Reshaping a minibinder against a MarR family regulator

The target is a MarR family transcriptional regulator from Pseudomonadota.

Target sequence: MSTTDDSAESGEEPAVSDTQTDEQRQRAKALAGDLHSIVGRLKRRFREESKARDLTPSQWSVLRRLELEGPATVTSLARAEGMRPQSMGATVAVLIDKGVLVGAPDPDDGRQTILSISPTFFDSLTKGRAARDMWLKGAIQARLSPAEQEDLARAIELLQRLVDT

Starting minibinder: SEVERLFEGYFAVAFQYFPYQKRKARENGDDGVSLSDIASRAIAVFEDLVEKARKKGLISEKDEREMARLFKAFMKAILEEEQ

The predicted pose of the binder on its target:
């Protein structure tokens, strides 16, 4: 009832309002799925264009920390990453085997190993980032009109609002 | 060889200080004027590491001198490319 509107009004609105709310919920759900999908596809394409190696999340976290904070020992990395030293030692051993990290004995404490990013891998990270950026710039210029580039800039601004706290 | 492994490790430790310090200088508003100072700090780190390794008997004095010379030459080349 209600609707009639009593008038004239209340019934029309609840149904319309509920419909709009349901449509908003479905749209948000669809956008979330689409964003998840396109982000995954972009990440894969970025890895392809940068020729990045496949590393696990914990391996990337260690690499990023060494890149941002400089060389460190297994003990300090374990503490910083909230891992047991044995688990960090295993993670580091894999990274050394992959040529990502290099270890050297700490001359001040021969029981410790100073870990750093191998110079060769550091160079490949830099080149891979440059190649990824060059590919992306070229793709934007070749595939998007100026108006679509403005739409993309606006979409990026919205994405920033979603991830900022 | 073990000497080569020590060189690679100490090289990587000292070399990583160059981009790390360069990034920190940029974050603090210090500009490329300090590239030569950053390189000198990396060289000093390397020289300290290999001197300590020699004192502990891990490398010879000849190895220490050659390693230091190679690292200095590498950092000099990096400075010439950045300038």
């Amino acid at each position: 009832m209600s609707t009639t509107d009593d008038s004239a009004e209340s019934g029309e609105e609840p149904a319309v309002s509920d419909t709009q709310t349901d449509e908003q919920r479905q749209r948000a759900k669809a956008l979330a799925g689409d964003l998840h999908s396109i982000v995954g596809r972009l990440k894969r394409r970025f890895r392809e264009e940068s020729k990045a190696r496949d590393l696990t999340p914990s391996q990337w976290s260690v690499l990023r920390r060494l890149e941002l904070e400089g060389p460190a020992t297994v003990t300090s990395l374990a503490r910083a990453e909230g891992m047991r030293p044995q688990s960090m030692g295993a993670t580091v051993a894999v990274l050394i085997d992959k040529g990502v990290l290099v270890g050297a004995p700490d001359p001040d404490d021969g029981r410790q190993t100073i870990l750093s990013i191998s110079p060769t891998f550091f160079d490949s990270l830099t080149k891979g980032r440059a190649a990824r950026d060059m590919w992306l710039k070229g793709a934007i210029q070749a595939r998007l009109s100026p108006a679509e580039q403005e739409d993309l800039a606006r979409a990026i601004e919205l994405l920033q609002r979603l991830v900022d706290t | 060889s073990e000497v080569e492994r020590l060189f690679e490790g100490y090289f990587a430790v000292a070399f990583q200080y160059f981009p790390y310090q360069k990034r920190k200088a940029r974050e603090n508003g210090d500009d490329g004027v300090s590239l030569s100072d950053i390189a000198s700090r990396a060289i000093a780190v390397f020289e300290d590491l290999v001197e300590k390794a020699r004192k502990k008997g891990l490398i010879s004095e000849k190895d220490e001198r050659e390693m230091a010379r190679l690292f200095k030459a590498f950092m000099k080349a990096i400075l010439e490319e950045e300038q």

Every structure and outcome here comes from comparing computer predictions, and none is measured.

We begin with G9K+F15L in the binder's first helix. G9 grazes the target's V102, G103, A104 and S116, while F15 rests on its P119. The pair is predicted to be deleterious. The variant cannot be placed reliably on the target, perhaps because lysine crowds the strand or leucine covers the proline poorly.

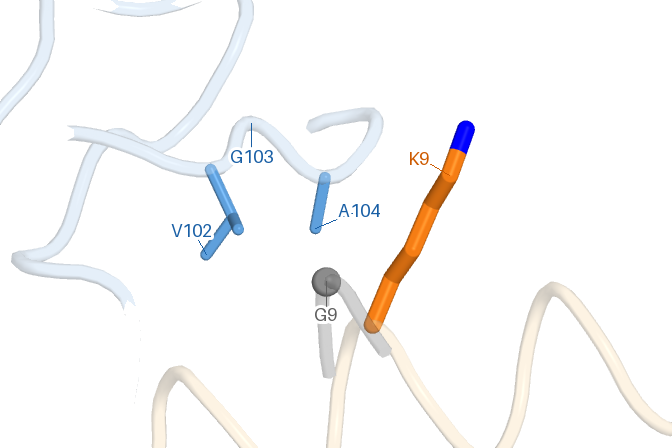
G9K beside target V102, G103 and A104, with the old side chain gray, the new one orange and target residues blue. In every panel, a dashed line is a polar contact in that particular model; the discussion ignores those that don't recur across predictions.

Next comes Y10H+Q16K. Y10 lies against target A104 and P107 and hydrogen-bonds to the P105 backbone. Q16 bonds to the target backbone at L66 and I117 and contacts P71, S116 and I117. This variant ranks lower, and its position is uncertain too. Histidine may lack tyrosine's reach, and lysine may fit badly in glutamine's uncharged role.

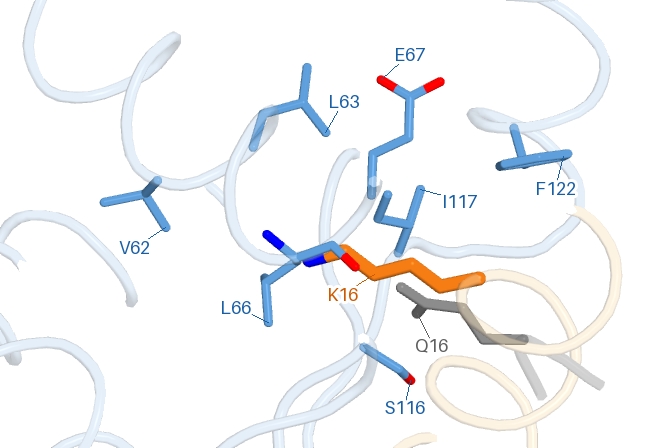
Q16K laid onto the earlier design's pose, near target L66, S116 and I117.

In E8Q+R23K, the glutamate only brushes target V102, while the arginine leans on target L68 and bonds to the E67 and L68 backbones. The change is predicted to be neutral. Q8 still brushes V102, K23 just reaches L68, and binder V13 loses a backbone bond to target S116. Those hydrogen bonds appear dispensable.

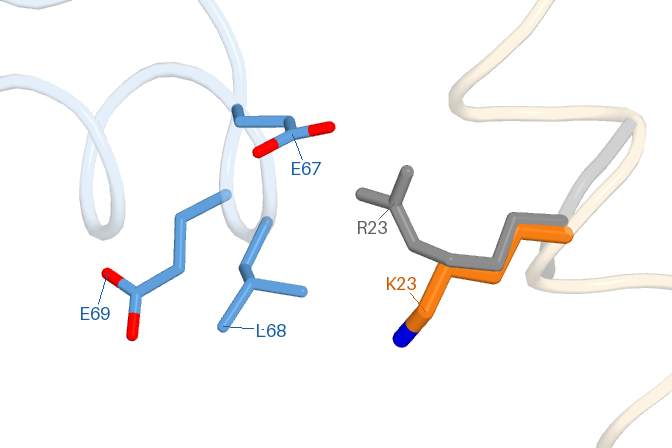
R23K with target E67, L68 and E69.

Now consider Q16N+A77R. Q16 bridges the target backbone at L66 and I117, whereas A77, in the binder's third helix, has no lasting target contact. The pair is predicted to be advantageous and becomes the parent sequence. N16 keeps the I117 bond and P71 contact but gives up L66. Binder F15 gains target F122, R23 loses its bond to target E67, and R77 stays off the interface. The shorter amide may let the helix settle better, although R77 could contribute indirectly.

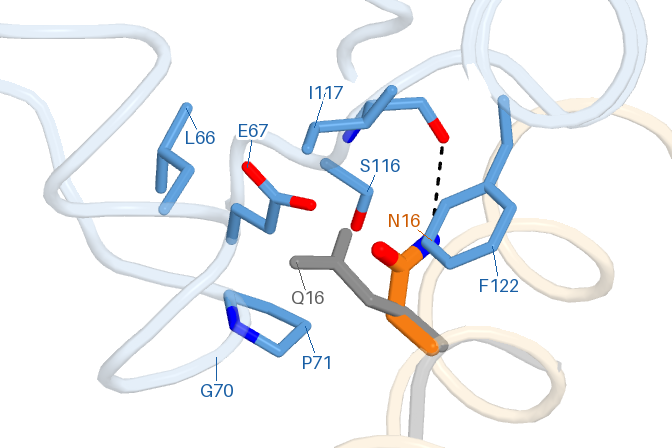
Q16N among target L66, P71, I117 and F122.

The next step is A12M+K52A. A12 touches target P119, and K52, in the second helix, lies along target P107 and D108, forming a salt bridge with the aspartate. The variant ranks far lower. No dependable arrangement emerges, which could reflect crowding by methionine, loss of the salt bridge, or both.

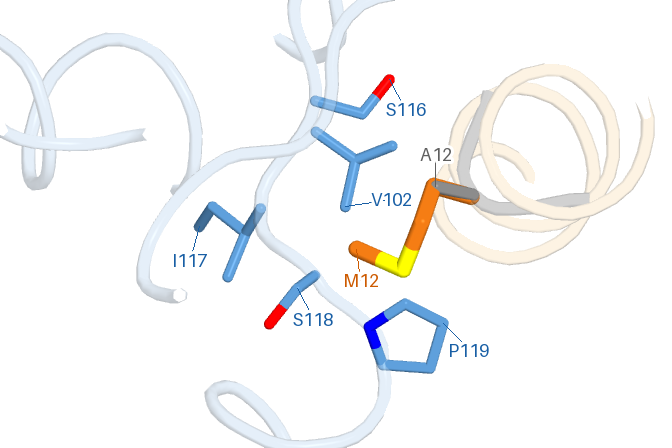
A12M laid onto the earlier design's pose, near target V102, S116 and P119.

L6E+F11Y alters two residues that sit on target prolines, L6 on P105 and F11 on P119. It is predicted to be severely damaging, and the docking is unresolved. Both substitutions add polarity against nonpolar rings, a plausible cost for either.

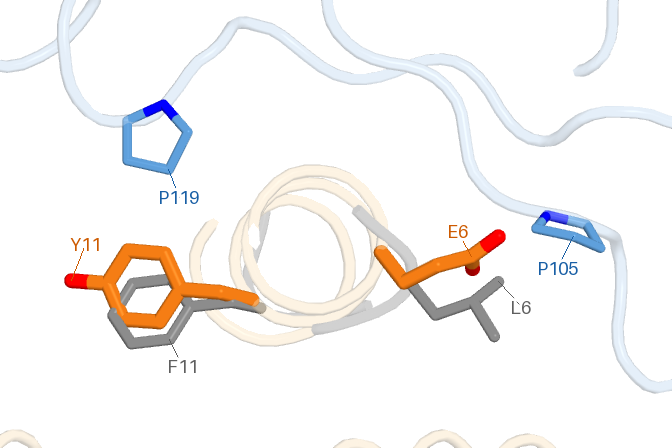
F11Y and L6E with target P105 and P119.

With A12S+P19M, we change the alanine against target P119 and the proline against target F122. The pair is predicted to be strongly beneficial and is carried forward. S12 touches V102 and P119 and hydrogen-bonds to target S116 and the I117 backbone. M19 keeps the F122 contact, and binder N16 now nestles against S116, I117 and F122, although V13 loses its S116 bond. Serine probably supplies a hydroxyl in very little space, while removing proline may regularize the helix. Their shares cannot be separated.

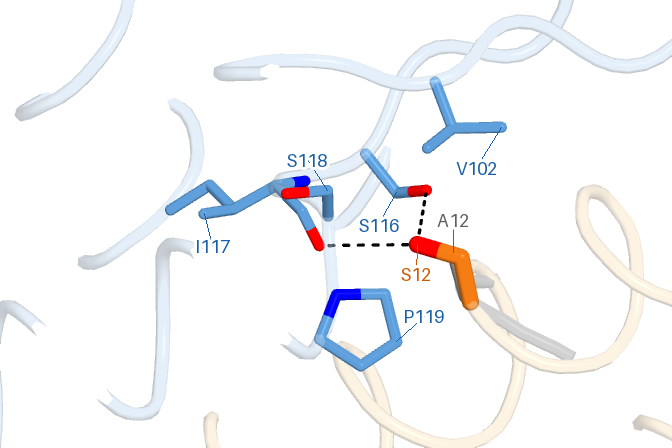
A12S with target V102, S116, I117 and P119.

We turn to N16Q+L49I. N16 lies among target P71, S116, I117 and F122, bonded to the I117 backbone, and L49 rests on target P107. This design ranks much lower. Q16 regains the target L66 backbone bond, but both it and binder F15 lose F122, and I49 only skims P107. The longer amide may shift the helix, or isoleucine's branching may draw it away from the loop.

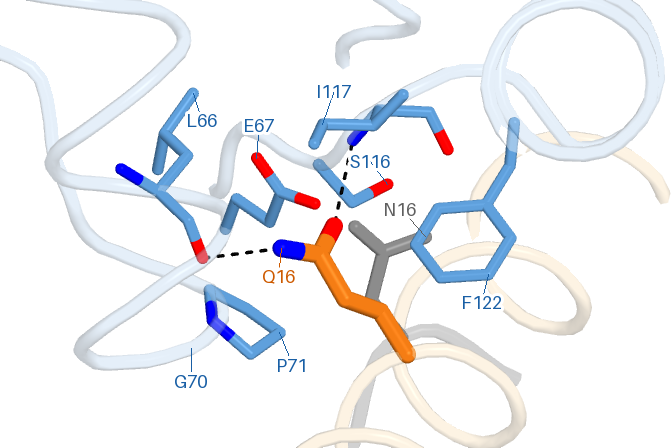
N16Q with target L66, P71, I117 and F122.

In L6F+E8Q, the leucine covers target P105 and the glutamate grazes target V102. The prediction is that the change is damaging. The new residues keep the same partners, so the contacts offer no explanation. Since E8Q was tolerated in an earlier pairing, the bulkier F6 is the likelier cause.

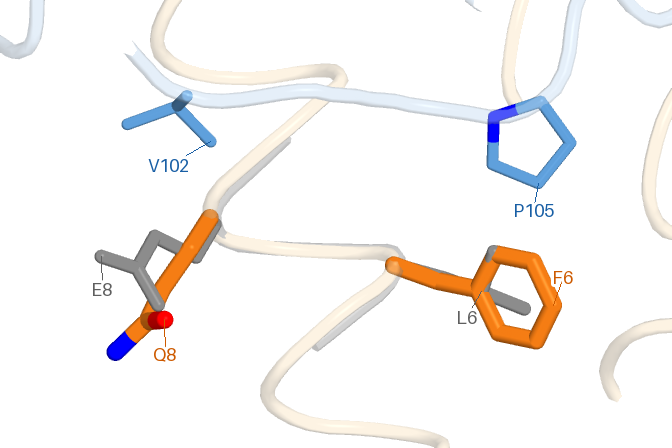
L6F and E8Q with target V102 and P105.

E8R+Y10L replaces that same glutamate near target V102, along with the tyrosine that touches target A104 and bonds to the P105 backbone. It is predicted to be highly deleterious, leaving no trustworthy model of the complex. Leucine has neither tyrosine's ring nor its hydroxyl, though the charge reversal may also matter.

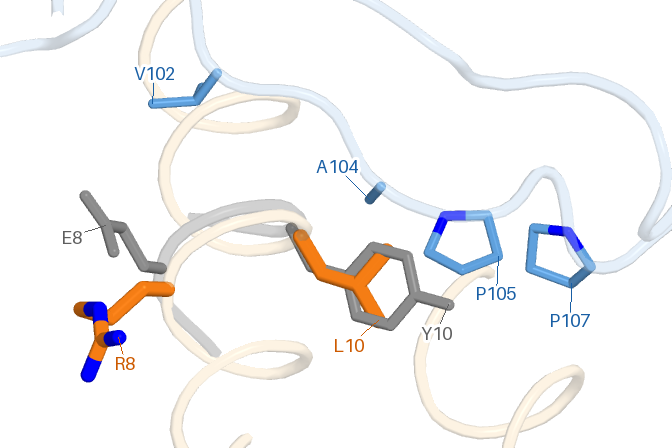
Y10L and E8R with target V102, A104, P105 and P107.

Then we have S12R+F15L. S12 bonds to target S116 and I117, and F15 spans target P119 and F122. The variant ranks far below the parent sequence and finds no convincing placement. Arginine is probably too large for serine's niche, and leucine again removes an aromatic ring from P119.

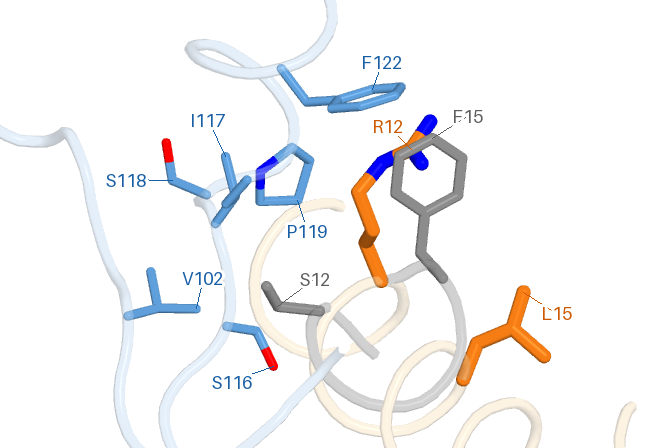
S12R and F15L with target S116, I117, P119 and F122.

Y10F+R23M changes two residues that bond to the target backbone, Y10 at P105 and R23 at L68. The pair is predicted to be deleterious. F10 contacts target A104 and P107, and M23 still leans on L68, but both bonds are gone. Because lysine at binder position 23 shed its bonds without evident cost, suspicion falls on the tyrosine hydroxyl, although M23 also removes a charge.

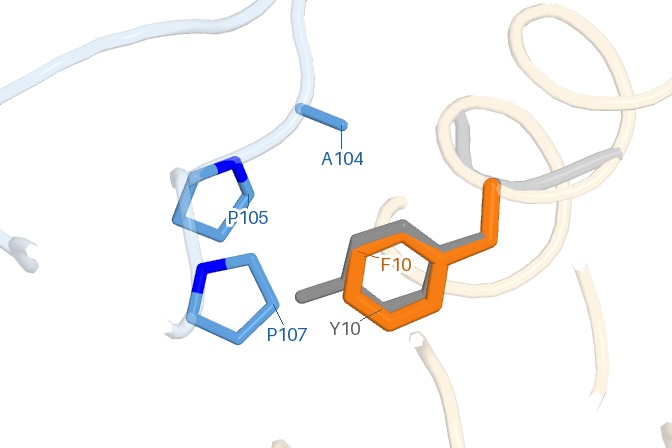
Y10F with target A104, P105 and P107.

For Y20F+R23K, the tyrosine lies across target L68, E69 and G70, and the arginine touches and bonds to L68. This step is predicted to be tolerated, with no real gain. F20 covers the same residues and K23 touches L68 without the bond, suggesting that neither this hydroxyl nor that bond contributes much.

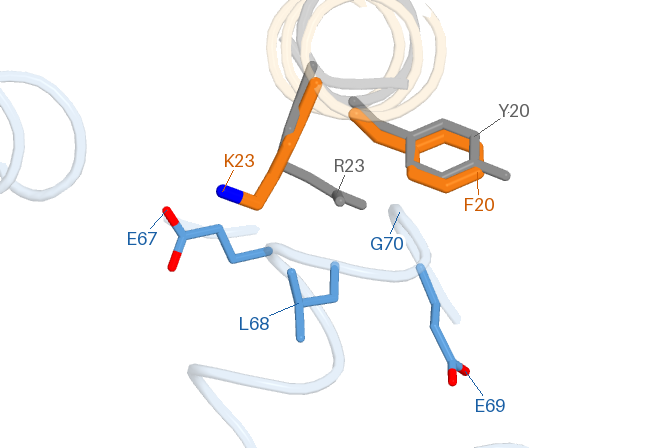
Y20F and R23K with target E67, L68, E69 and G70.

F15Y+Y20T changes the ring against target P119 and F122 and the ring across target L68 to G70. It ranks higher and becomes the parent sequence. Y15 keeps P119 and trades F122 for a hydrogen bond to target D123. T20 exchanges the broad ring contact for a bond to the target's E67 backbone, while binder R23 stops leaning on L68. Either new bond could account for the gain, and a hydroxyl is a natural partner for aspartate.

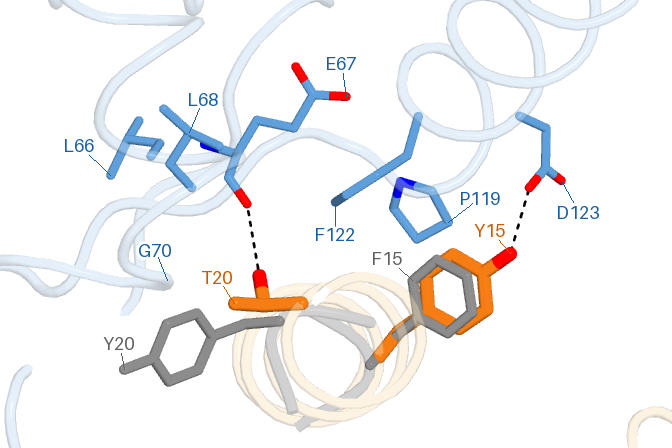
Y20T and F15Y with target E67, L68, P119 and D123.

Next is G9A+S12N, at the glycine skimming the target's V102 to A104 strand and the serine bonded to target S116 and I117. It is predicted to be very damaging. A9 touches A104, N12 keeps both bonds, binder T20 reaches target G70, and binder K24 pairs with target E69. However, binder F11 and Y15 both leave P119, and the D123 bond disappears. The added bulk may tilt the helix, at a cost the new contacts cannot repay.

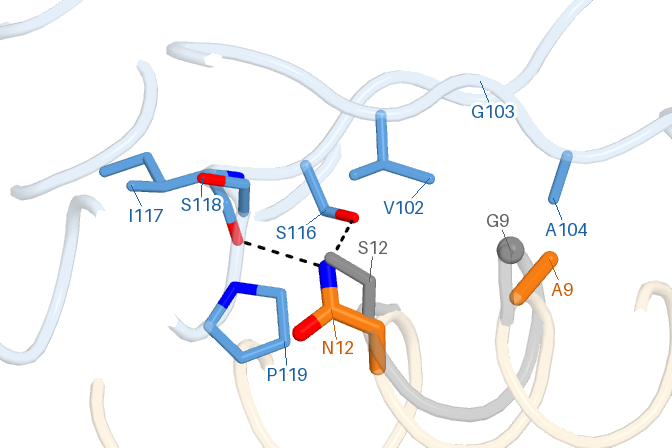
S12N and G9A with target V102, A104, S116, I117 and P119.

In Y17N+E66V, the tyrosine only brushes target P71, and the binder's E66, in its third helix, has no persistent target partner. The result is predicted to be neutral, so the parent sequence stays. N17 brushes P71 and V66 remains off the interface, as befits peripheral positions.

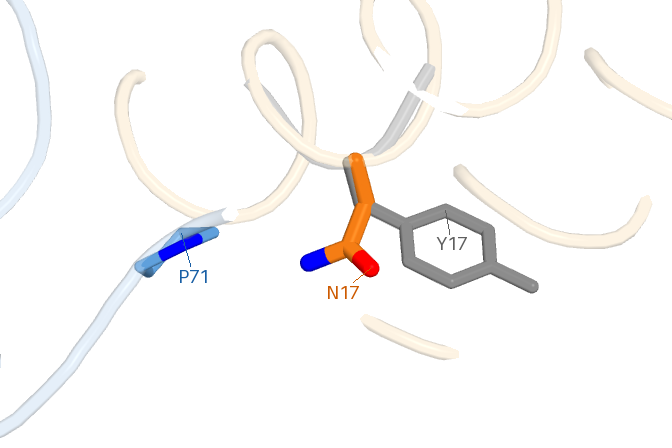
Y17N beside target P71.

S40R+E66V involves the binder's second and third helices, where neither residue consistently touches the target. It ranks about level and is not kept. The replacements make no steady contact either, which probably explains the indifference.

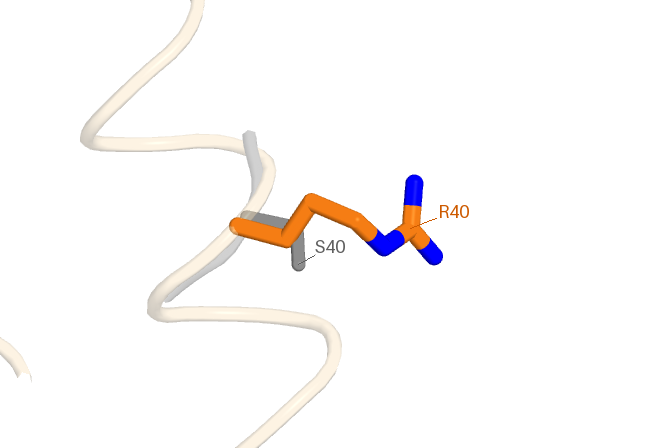
S40R, with no target residue close enough to be drawn.

Now take N16Q+K24H. N16 is bonded to the target's I117 backbone amid P71, S116 and F122, and K24 grazes target L68. The variant ranks far lower. Q16 retains those partners and adds target G70 and the L66 backbone bond, while H24 bonds to the L68 backbone. Binder T20 loses its E67 bond, but the contacts hardly explain so large a drop. Both returns to glutamine fare badly, which points toward asparagine, though neither tests it alone.

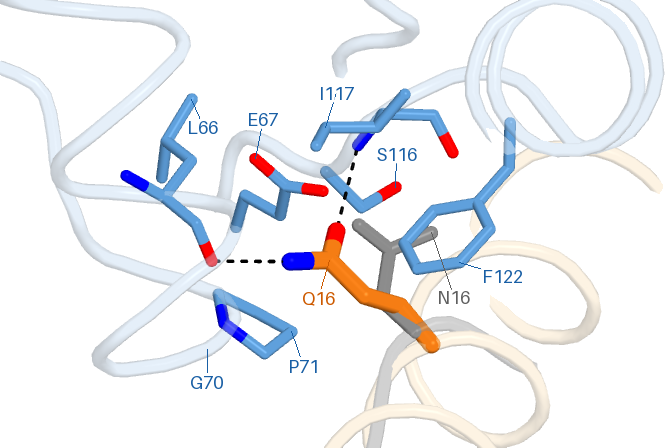
N16Q among target L66, E67, G70, P71, I117 and F122.

The best design overall carries A12S+F15Y+Q16N+P19M+Y20T+A77R. It ranks far higher than the start, and its interface is predicted with confidence.

Final minibinder: SEVERLFEGYFSVAYNYFMTQKRKARENGDDGVSLSDIASRAIAVFEDLVEKARKKGLISEKDEREMARLFKAFMKRILEEEQ

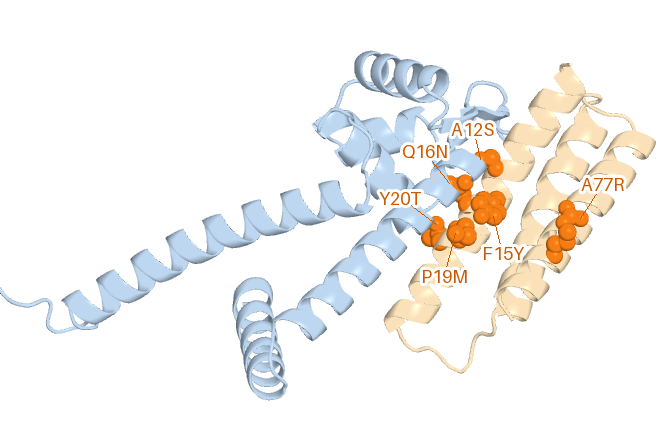
The final complex, with the target pale blue, the binder pale orange and side chains that differ from the start as orange spheres.

So what does this target want? Substitutions came in pairs, so the preferences are inferred, but the predictions favor a closely fitted first helix with small residues where it meets the target's strands. That means glycine at binder position 9, serine at 12 bonding to target S116 and I117, and asparagine at 16 bonding to the I117 backbone. Nonpolar surfaces meet the target's prolines, with binder L6 on P105, V13 on P71, F11 on P119 and L49 on P107, while M19 rests on F122.

The favored polar contacts join binder Y10 to the target's P105 backbone, Y15 to D123, T20 to the E67 backbone, K52 to D108 and K56 to the P107 backbone. Binder R23 ends up in a salt bridge with target E67, though near the like charge of R129, and lysine was tolerated there in earlier designs. Binder positions 17, 40 and 66 appear permissive.

The predictions argue against enlarging binder positions 9 and 12, lengthening N16, replacing L6 or Y10, or giving up the aromatic ring at 15 or the salt bridge at 52. On this surface, they favor a close fit over simply adding contacts.